Antibody mutations against a Parcubacteria plasmid stabilization protein

The starting design is an antibody Fv that sits against a plasmid stabilization protein from the Parcubacteria group, using loops from both chains. Every structure and binding effect described here is computed, not measured.

Target: MRVDYHSNFKKQFKKLPKSIQDKFYLRLKVFLDNPFASELNNHALKGRYRECRSINVTGDMRTVYSMKEGKDIIVFLLIGSHSELYG

Starting design: VH: QVQLVQSGAEVKKPGSSVKVSCKASGYTFTYDDISWVRQAPGQGLEYLGIIYVFRGNTNYNEKFKGRVTITADKSTSTAYMELSSLRSEDTAVYYCARLDTFSLPGEDDREVWGQGTMVTVSS VL: DVVMTQSPLSLPVTLGQPASISCRSSQSLQFDEGTSKLYWFQQRPGQSPRRLIYEASNRDSGVPDRFSGSGSGTDFTLKISRVEAEDVGVYYCMQDVSVIPTFGQGTKLEIK

Here is the predicted structure of the unmutated complex.
Amino acid sequence: MRVDYHSNFKKQFKKLPKSIQDKFYLRLKVFLDNPFASELNNHALKGRYRECRSINVTGDMRTVYSMKEGKDIIVFLLIGSHSELYG
Amino acid sequence: QVQLVQSGAEVKKPGSSVKVSCKASGYTFTYDDISWVRQAPGQGLEYLGIIYVFRGNTNYNEKFKGRVTITADKSTSTAYMELSSLRSEDTAVYYCARLDTFSLPGEDDREVWGQGTMVTVSS
Amino acid sequence: DVVMTQSPLSLPVTLGQPASISCRSSQSLQFDEGTSKLYWFQQRPGQSPRRLIYEASNRDSGVPDRFSGSGSGTDFTLKISRVEAEDVGVYYCMQDVSVIPTFGQGTKLEIK
């Protein structure tokens, strides 16, 4: 499984505190082992983010990803607090 | 130091197989990808395929489909590339590499190439 | 598959002068509005390749600032502002939008 990052994710990620950036990398390791591990709260999104999924980074911080059809590629699209992403 | 060390040069007959090893050290192998690239004498670079080590899944260049097999052993931090049904045109230097084709701000890029393995196919 | 075409294939340059290498792809390399999946590699004589530029315009760590990349879509350029003796080698562009990356044919840079 290959991981890639949208330019929006990169901009958002750069602005995050180092502690949150480190937490994302820990979650990424869990995700690569088992994308549906319970601690990730991996679930489908609706509305404008239909065909995307969300996983938890912290209690309030989320990251949104999609999977390219026919490819083994995960693309992280967005990262932010619940209100920043969905408010 | 982060490095990829490959097995030594090989001389093979047409129709046989070769298996090249690529041992990683100085970083966490299990979360990475290992690509295989070859270069025939005096020629350009040609991508063979990739293994995503963590899950063990692979993608192969269609030109080599059915003849190339890429594997990894997490316990020894070693990737392998096996090319079967060798032909004289398979004579090349074979590289393993961590190409890291994406970057996050503030992350150190960990692009690393092995030293290359010369495989000579001759009758 | 995505065909990568480099120009020129042979590039003799006078020491201290600029050099420019073109790379054209048969398909767009845009991943999104801000990212092109185009990479530049340098291979010095007798050595393994080394990445210089990632995502069209970003220099890798330790790459001299005389190297710069530009372009988007299907047309990309690698520039060397002042060629030095250590720049002799073959330069490759590579795309990474398809399942399997592909390289250009290479451009051999020589000091004349």
């Amino acid at each position: 499984m290959r991981v890639d990052y949208h330019s929006n994710f990169k901009k958002q990620f750069k602005k995050l505190p180092k502690s949150i950036q480190d937490k994302f990398y820990l979650r990424l390791k869990v995700f690569l082992d088992n994308p549906f591990a319970s601690e990730l709260n991996n679930h489908a999104l609706k509305g404008r983010y239909r065909e995307c999924r969300s996983i938890n980074v912290t209690g309030d911080m989320r990251t949104v990803y999609s999977m390219k059809e026919g490819k083994d590629i995960i693309v992280f699209l967005l990262i932010g607090s619940h209100s920043e992403l969905y408010g | 130091q982060v490095q990829l060390v490959q097995s030594g040069a090989e001389v093979k007959k047409p129709g046989s197989s070769v298996k090249v090893s690529c041992k990683a050290s100085g970083y966490t192998f299990t979360y990475d990808d290992i690509s295989w690239v070859r270069q025939a004498p005096g020629q350009g670079l040609e991508y063979l395929g990739i293994i995503y080590v963590f899950r063990g899944n692979t993608n192969y260049n269609e030109k080599f489909k059915g003849r190339v097999t890429i594997t990894a052993d997490k316990s020894t931090s070693t990737a392998y590339m096996e090319l079967s049904s060798l032909r004289s045109e398979d004579t090349a230097v074979y590289y393993c590499a961590r190409l890291d084709t994406f970057s996050l701000p503030g992350e150190d890029d960990r692009e690393v190439w092995g030293q290359g393995t010369m495989v000579t196919v001759s009758s | 598959d995505v065909v990568m075409t480099q120009s020129p294939l042979s590039l003799p340059v006078t020491l201290g002068q600029p050099a420019s290498i073109s790379c054209r792809s048969s398909q767009s390399l845009q991943f999104d509005e801000g990212t092109s999946k185009l990479y530049w590699f340098q291979q010095r004589p007798g050595q393994s390749p080394r990445r210089l530029i990632y995502e069209a315009s970003n220099r890798d760590s330790g790459v001299p600032d005389r190297f710069s990349g530009s372009g988007s879509g299907t047309d990309f350029t690698l520039k060397i502002s002042r060629v030095e003796a250590e720049d002799v080698g073959v330069y490759y562009c590579m795309q990474d939008v398809s399942v399997i990356p592909t390289f250009g044919q290479g451009t051999k840079l020589e000091i004349k």

Numbering is sequential along each chain, not by an antibody scheme. Heavy-chain CDR-H3 lays L104 against target Y5, F9, F13 and Y25, while CDR-H2 meets target M1, R2, L32 and D33. Light-chain K37, E55 and D96 form salt bridges with target D4, K10 and R2, respectively. This design is the first baseline, meaning the best design so far.

Q: Trial 1 makes heavy-chain R55→N and T101→D. What happens?

A: The pair is predicted to be severely damaging. In the baseline, R55 rests against target M1 and hydrogen-bonds to the target L32 backbone, while T101 hydrogen-bonds to target R2. The shorter asparagine may lack the reach, but the variant cannot be placed reliably and neither mutation is isolated.

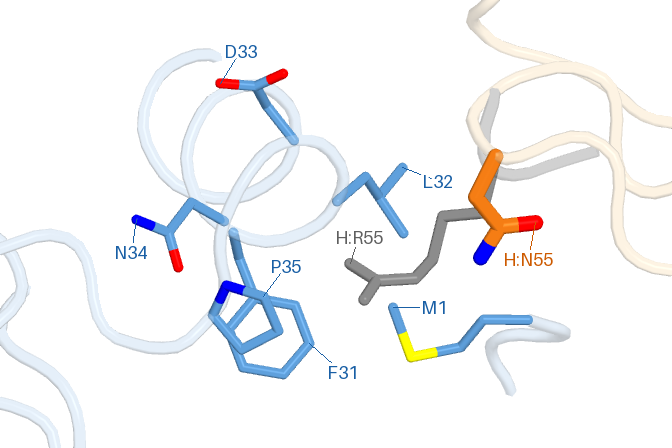
Heavy-chain R55→N overlaid on the baseline pose near target M1, L32 and D33, with the old side chain gray, the new one orange and target residues blue. These views use one predicted model apiece and draw its polar contacts as dashes; the text goes by what most predictions agree on, which may be fewer bonds.

Q: How do heavy-chain Y52→F and light-chain F31→Y fare in trial 2?

A: They rank far worse. Heavy-chain Y52, which contacts target M1 and R2, loses a hydroxyl, and light-chain F31, which contacts target D4 and V75, gains one. Either site may be sensitive to polarity, but no dependable structure shows which.

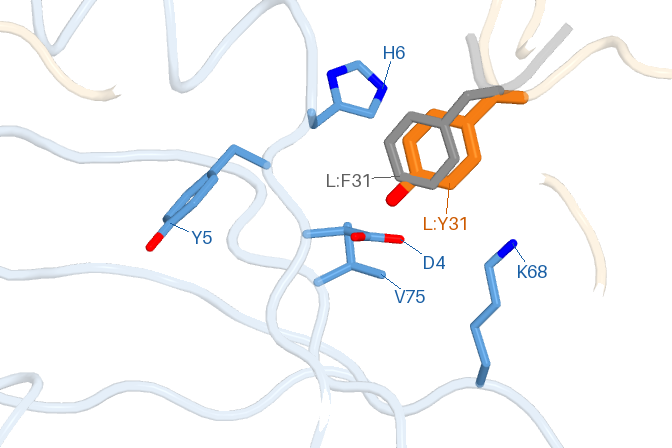
Light-chain F31→Y beside target D4, Y5 and V75.

Q: What follows from heavy-chain F102→R and light-chain D96→S in trial 3?

A: Predicted affinity increases, and this becomes the baseline. Heavy-chain R102 keeps the contact with target Y5. Light-chain S96 replaces the salt bridge to target R2 with side-chain and backbone hydrogen bonds. Elsewhere, heavy-chain R55 bonds to the target D33 backbone and light-chain V99 meets target I73. The loops may settle more closely, though neither mutation can take sole credit.

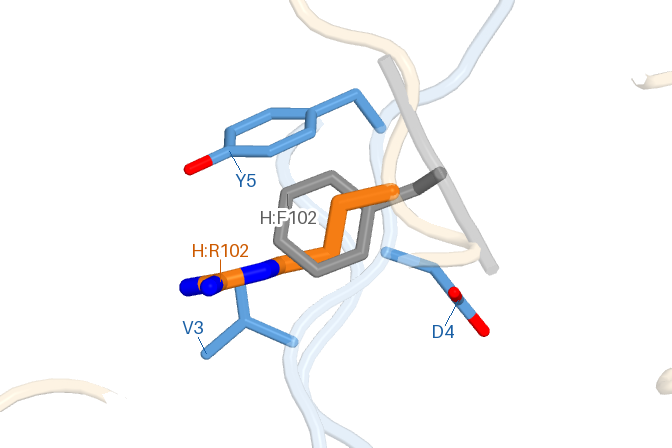
Heavy-chain F102→R beside target V3, D4 and Y5.

Q: Trial 4 makes light-chain V99→I. What is the effect?

A: It is predicted to be advantageous and is carried forward. Both side chains contact target I73, and isoleucine's extra carbon probably fills the space beside this nonpolar residue better.

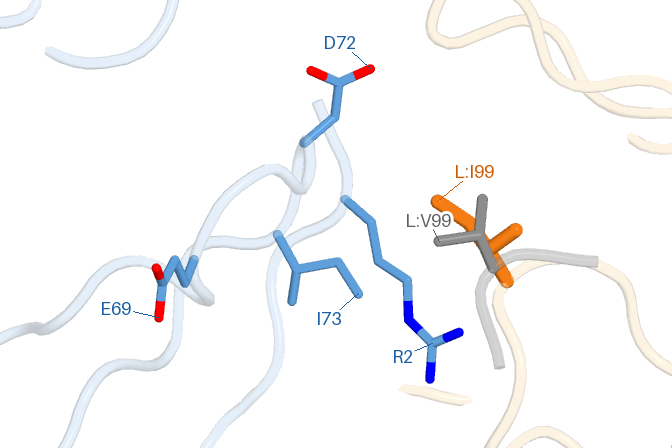
Light-chain V99→I near target R2, D72 and I73.

Q: Where do heavy-chain F54→L and R102→F leave trial 5?

A: It ranks about the same, so the baseline stays. L54 keeps the contact with target L32 but loses D33, and F102 keeps target V3 but loses Y5. A new hydrogen bond from light-chain T35 to target K10 may offset one lost between heavy-chain N57 and target M1.

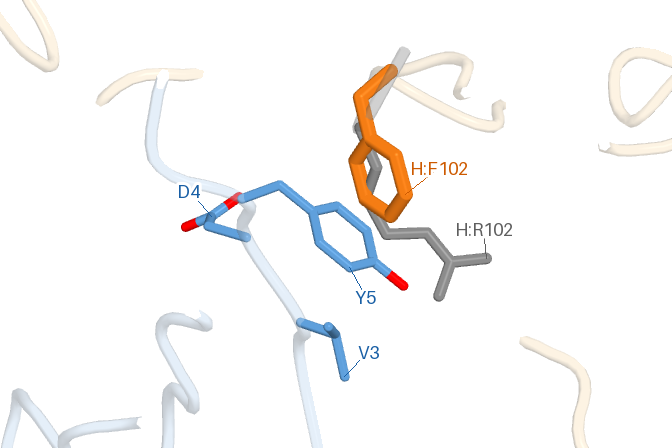
Heavy-chain R102→F beside target V3, D4 and Y5.

Q: Trial 6 combines heavy-chain R55→M and G106→H with light-chain D32→Q. How does it compare?

A: It is expected to be a much weaker binder, and its placement is uncertain. In the baseline, R55 contacts target M1, G106 grazes target Y25, and light-chain D32 hydrogen-bonds to the side chain and backbone of target S7. Glutamine could disturb those bonds, or histidine could crowd its loop, but the cause is unresolved.

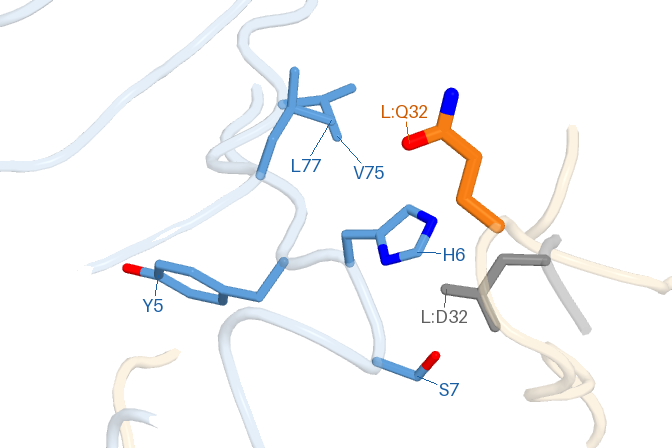
Light-chain D32→Q overlaid on the baseline pose near target H6 and S7.

Q: What about heavy-chain Y52→W and R102→W with light-chain F31→L, in trial 7?

A: Predicted affinity decreases sharply. The original side chains contact target M1 and R2, V3 and Y5, and D4 and V75, respectively. The tryptophans may be too bulky, although no trustworthy complex emerges to check this.

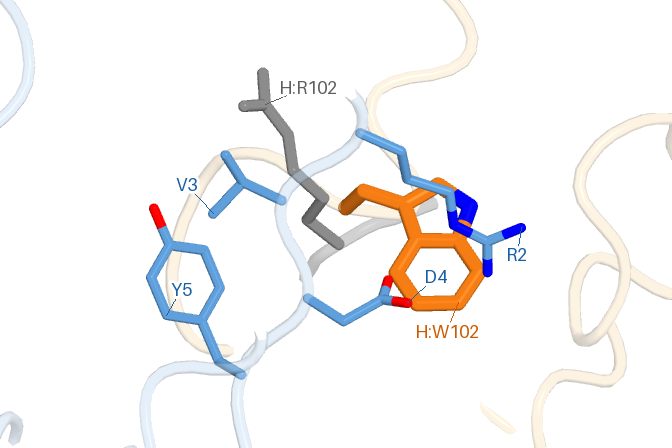
Heavy-chain R102→W overlaid on the baseline pose near target V3 and Y5.

Q: Trial 8 joins heavy-chain F54→L and R102→F to light-chain G34→K. What results?

A: The set is predicted to boost binding and becomes the baseline. Light-chain K34 lies against target S7, which glycine only brushed. Heavy-chain L54 retains target L32 and D33, while F102 now only skims target V3 and Y5, and heavy-chain N57 and P105 lose contacts. Only the lysine distinguishes this from trial 5, so the gain points to it, perhaps through its longer reach.

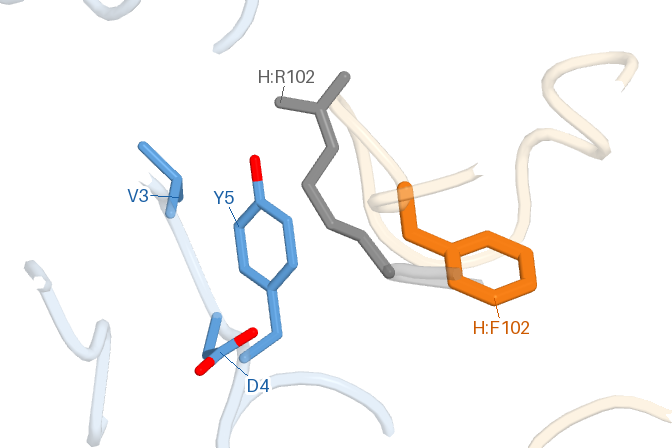
Heavy-chain R102→F near target V3, D4 and Y5.

Q: How does trial 9 do with heavy-chain D33→G and light-chain I99→V?

A: The pair is predicted to be tolerated, with no clear change, and is not kept. Heavy-chain position 33 makes no lasting target contact either way. Light-chain V99 keeps target I73 and trades R2 for E69. Given trial 4, glycine may be offsetting a cost from valine.

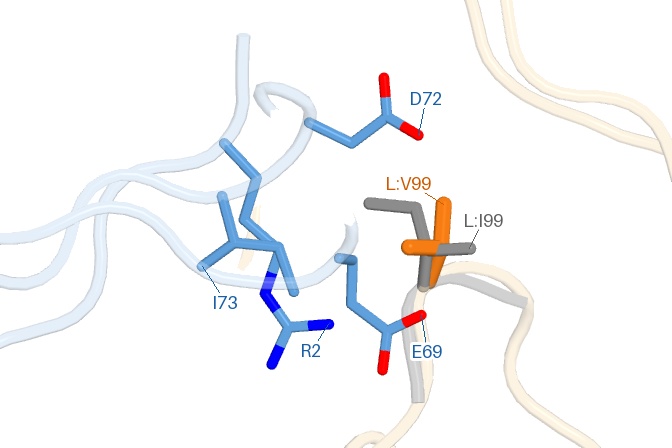
Light-chain I99→V near target R2, E69 and I73.

Q: Trial 10 pairs heavy-chain Y31→L with light-chain I99→V. Where does it rank?

A: It ranks worse. Heavy-chain L31 still meets target K29, and light-chain V99 again exchanges target R2 for E69. Either smaller side chain could cover the target less well.

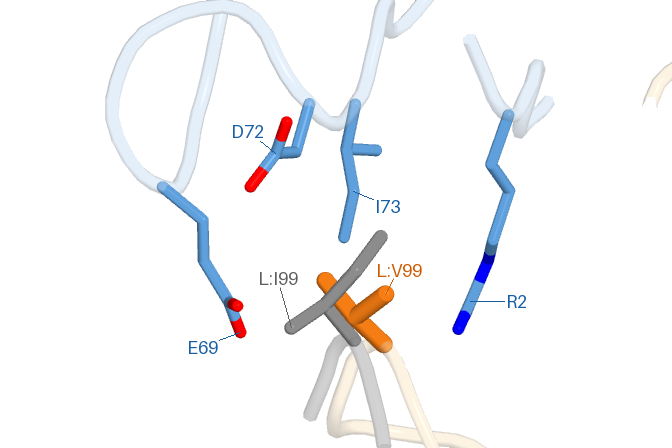
Light-chain I99→V beside target R2, E69, D72 and I73.

Q: What does heavy-chain Y31→L do alone, in trial 11?

A: It is predicted to diminish binding. Contact with target K29 persists, but heavy-chain R55 loses its hydrogen bond to the target D33 backbone. An aromatic ring may suit lysine's long chain and positive charge better than leucine does.

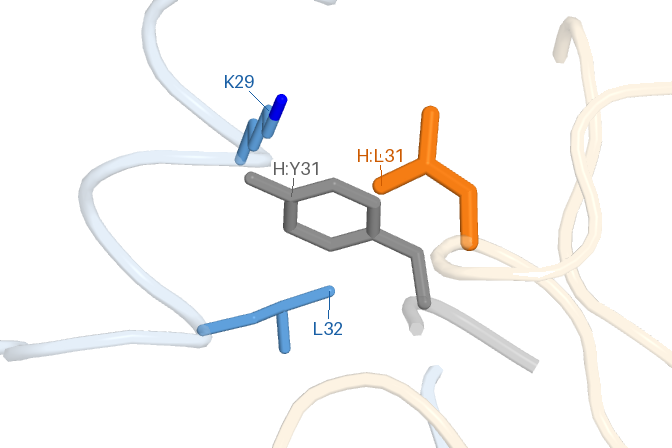
Heavy-chain Y31→L beside target K29 and L32.

Q: And heavy-chain Y31→L together with D100→F, in trial 12?

A: Predicted affinity is essentially unchanged, and the baseline stands. L31 still touches target K29. F100 lies against target R2, whereas aspartate had no steady partner, and heavy-chain E107 gains a hydrogen bond to target Y25. Comparison with trial 11 suggests that phenylalanine makes up for the leucine's cost.

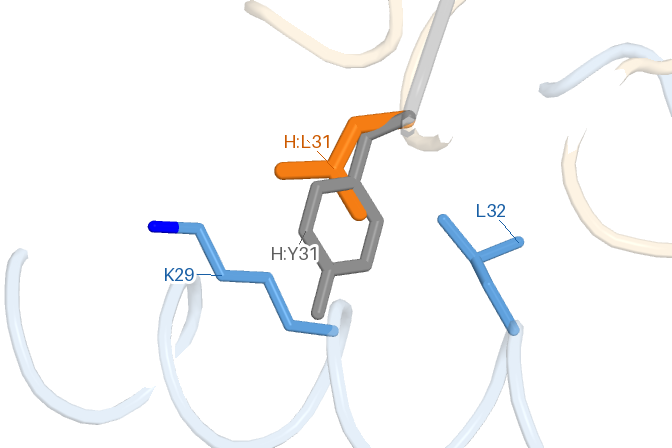
Heavy-chain Y31→L near target K29 and L32.

Q: Trial 13 makes heavy-chain R55→Y and P105→L. What is the outcome?

A: It ranks far worse. Y55 gives up the bond to the target D33 backbone for contacts with target M1 and L32. Proline nestles among target Y5, F9, K10 and F13, whereas leucine only grazes Q21, D22 and Y25. The salt bridge from light-chain K37 to target D4 also disappears, suggesting a wider shift of the interface.

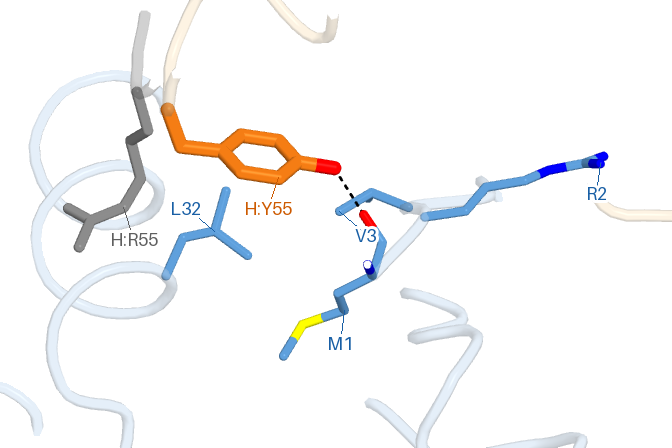
Heavy-chain R55→Y near target M1 and L32, with the baseline antibody overlaid on the new pose.

Q: What do heavy-chain D33→G and D100→F bring in trial 14?

A: The variant is expected to be a stronger binder and becomes the baseline. Position 33 still has no stable target contact, while F100 gains one with target R2, plausibly because an aromatic ring suits arginine's flat, charged end. Heavy-chain E107 bonds to target Y25, and light-chain K37 no longer sits near the like charge of target R2. Trial 12 supports a role for F100, but glycine's share is unclear.

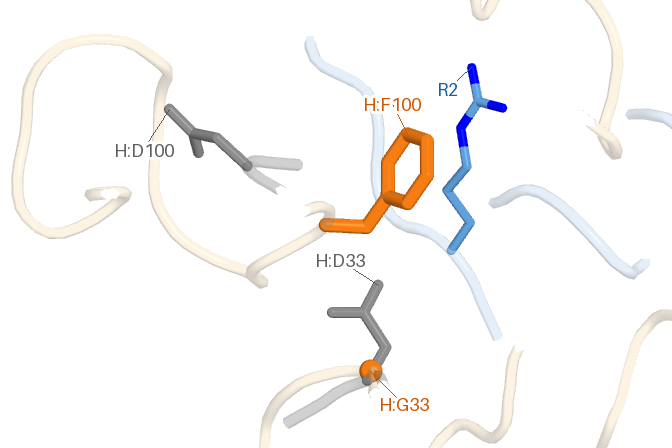
Heavy-chain D100→F and D33→G with target R2.

Q: How does light-chain F31→I fare in trial 15?

A: It ranks about level and is not adopted. The ring rests on target D4, Y5 and V75, whereas isoleucine only brushes D4, Y5, H6 and K68. Heavy-chain R55 gains contact with target D33, but the contacts do not clearly explain why the looser fit is tolerated.

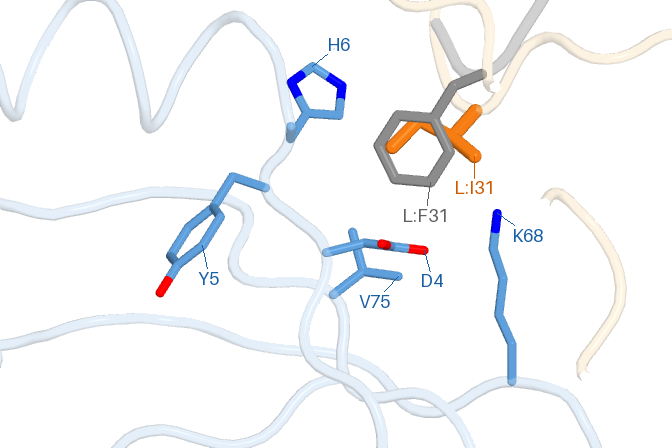
Light-chain F31→I among target D4, Y5, H6, K68 and V75.

The best design overall comes from trial 14. It ranks far better than the start and has a confidently predicted interface. It carries heavy-chain D33→G, F54→L and D100→F, and light-chain G34→K, D96→S and V99→I.

Final design: VH: QVQLVQSGAEVKKPGSSVKVSCKASGYTFTYDGISWVRQAPGQGLEYLGIIYVLRGNTNYNEKFKGRVTITADKSTSTAYMELSSLRSEDTAVYYCARLFTFSLPGEDDREVWGQGTMVTVSS VL: DVVMTQSPLSLPVTLGQPASISCRSSQSLQFDEKTSKLYWFQQRPGQSPRRLIYEASNRDSGVPDRFSGSGSGTDFTLKISRVEAEDVGVYYCMQSVSIIPTFGQGTKLEIK

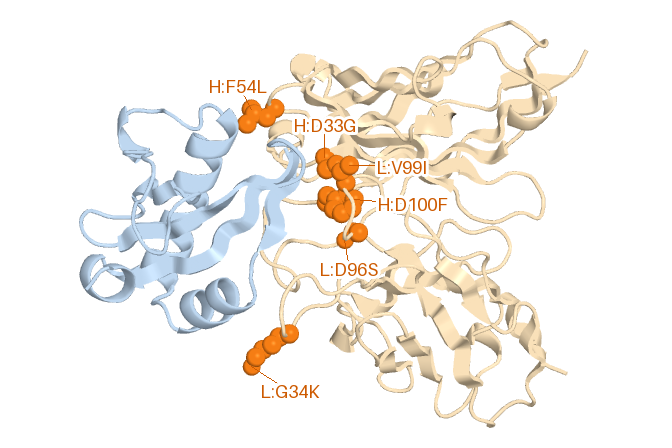
The whole final complex, with the target pale blue, the antibody pale orange and side chains that differ from the start as orange spheres.

The predictions favor a nonpolar center, with heavy-chain F102 against target Y25, L28, K29 and L32, and heavy-chain L104 among target Y5, F9, F13 and Y25. They also favor aromatic rings beside positive side chains: heavy-chain Y31 at target K29 and heavy-chain F100 at target R2. On the light chain, the favored design has I99 at target I73, K34 and hydrogen-bonding D32 at target S7, a small polar S96 at target R2, and charged K37 and E55 opposite target D4 and K10.

The predictions argue against leucine at heavy-chain position 31. Replacing heavy-chain Y52 or R55 also looks risky: every variant that does so ranks far worse, although each carries other mutations too.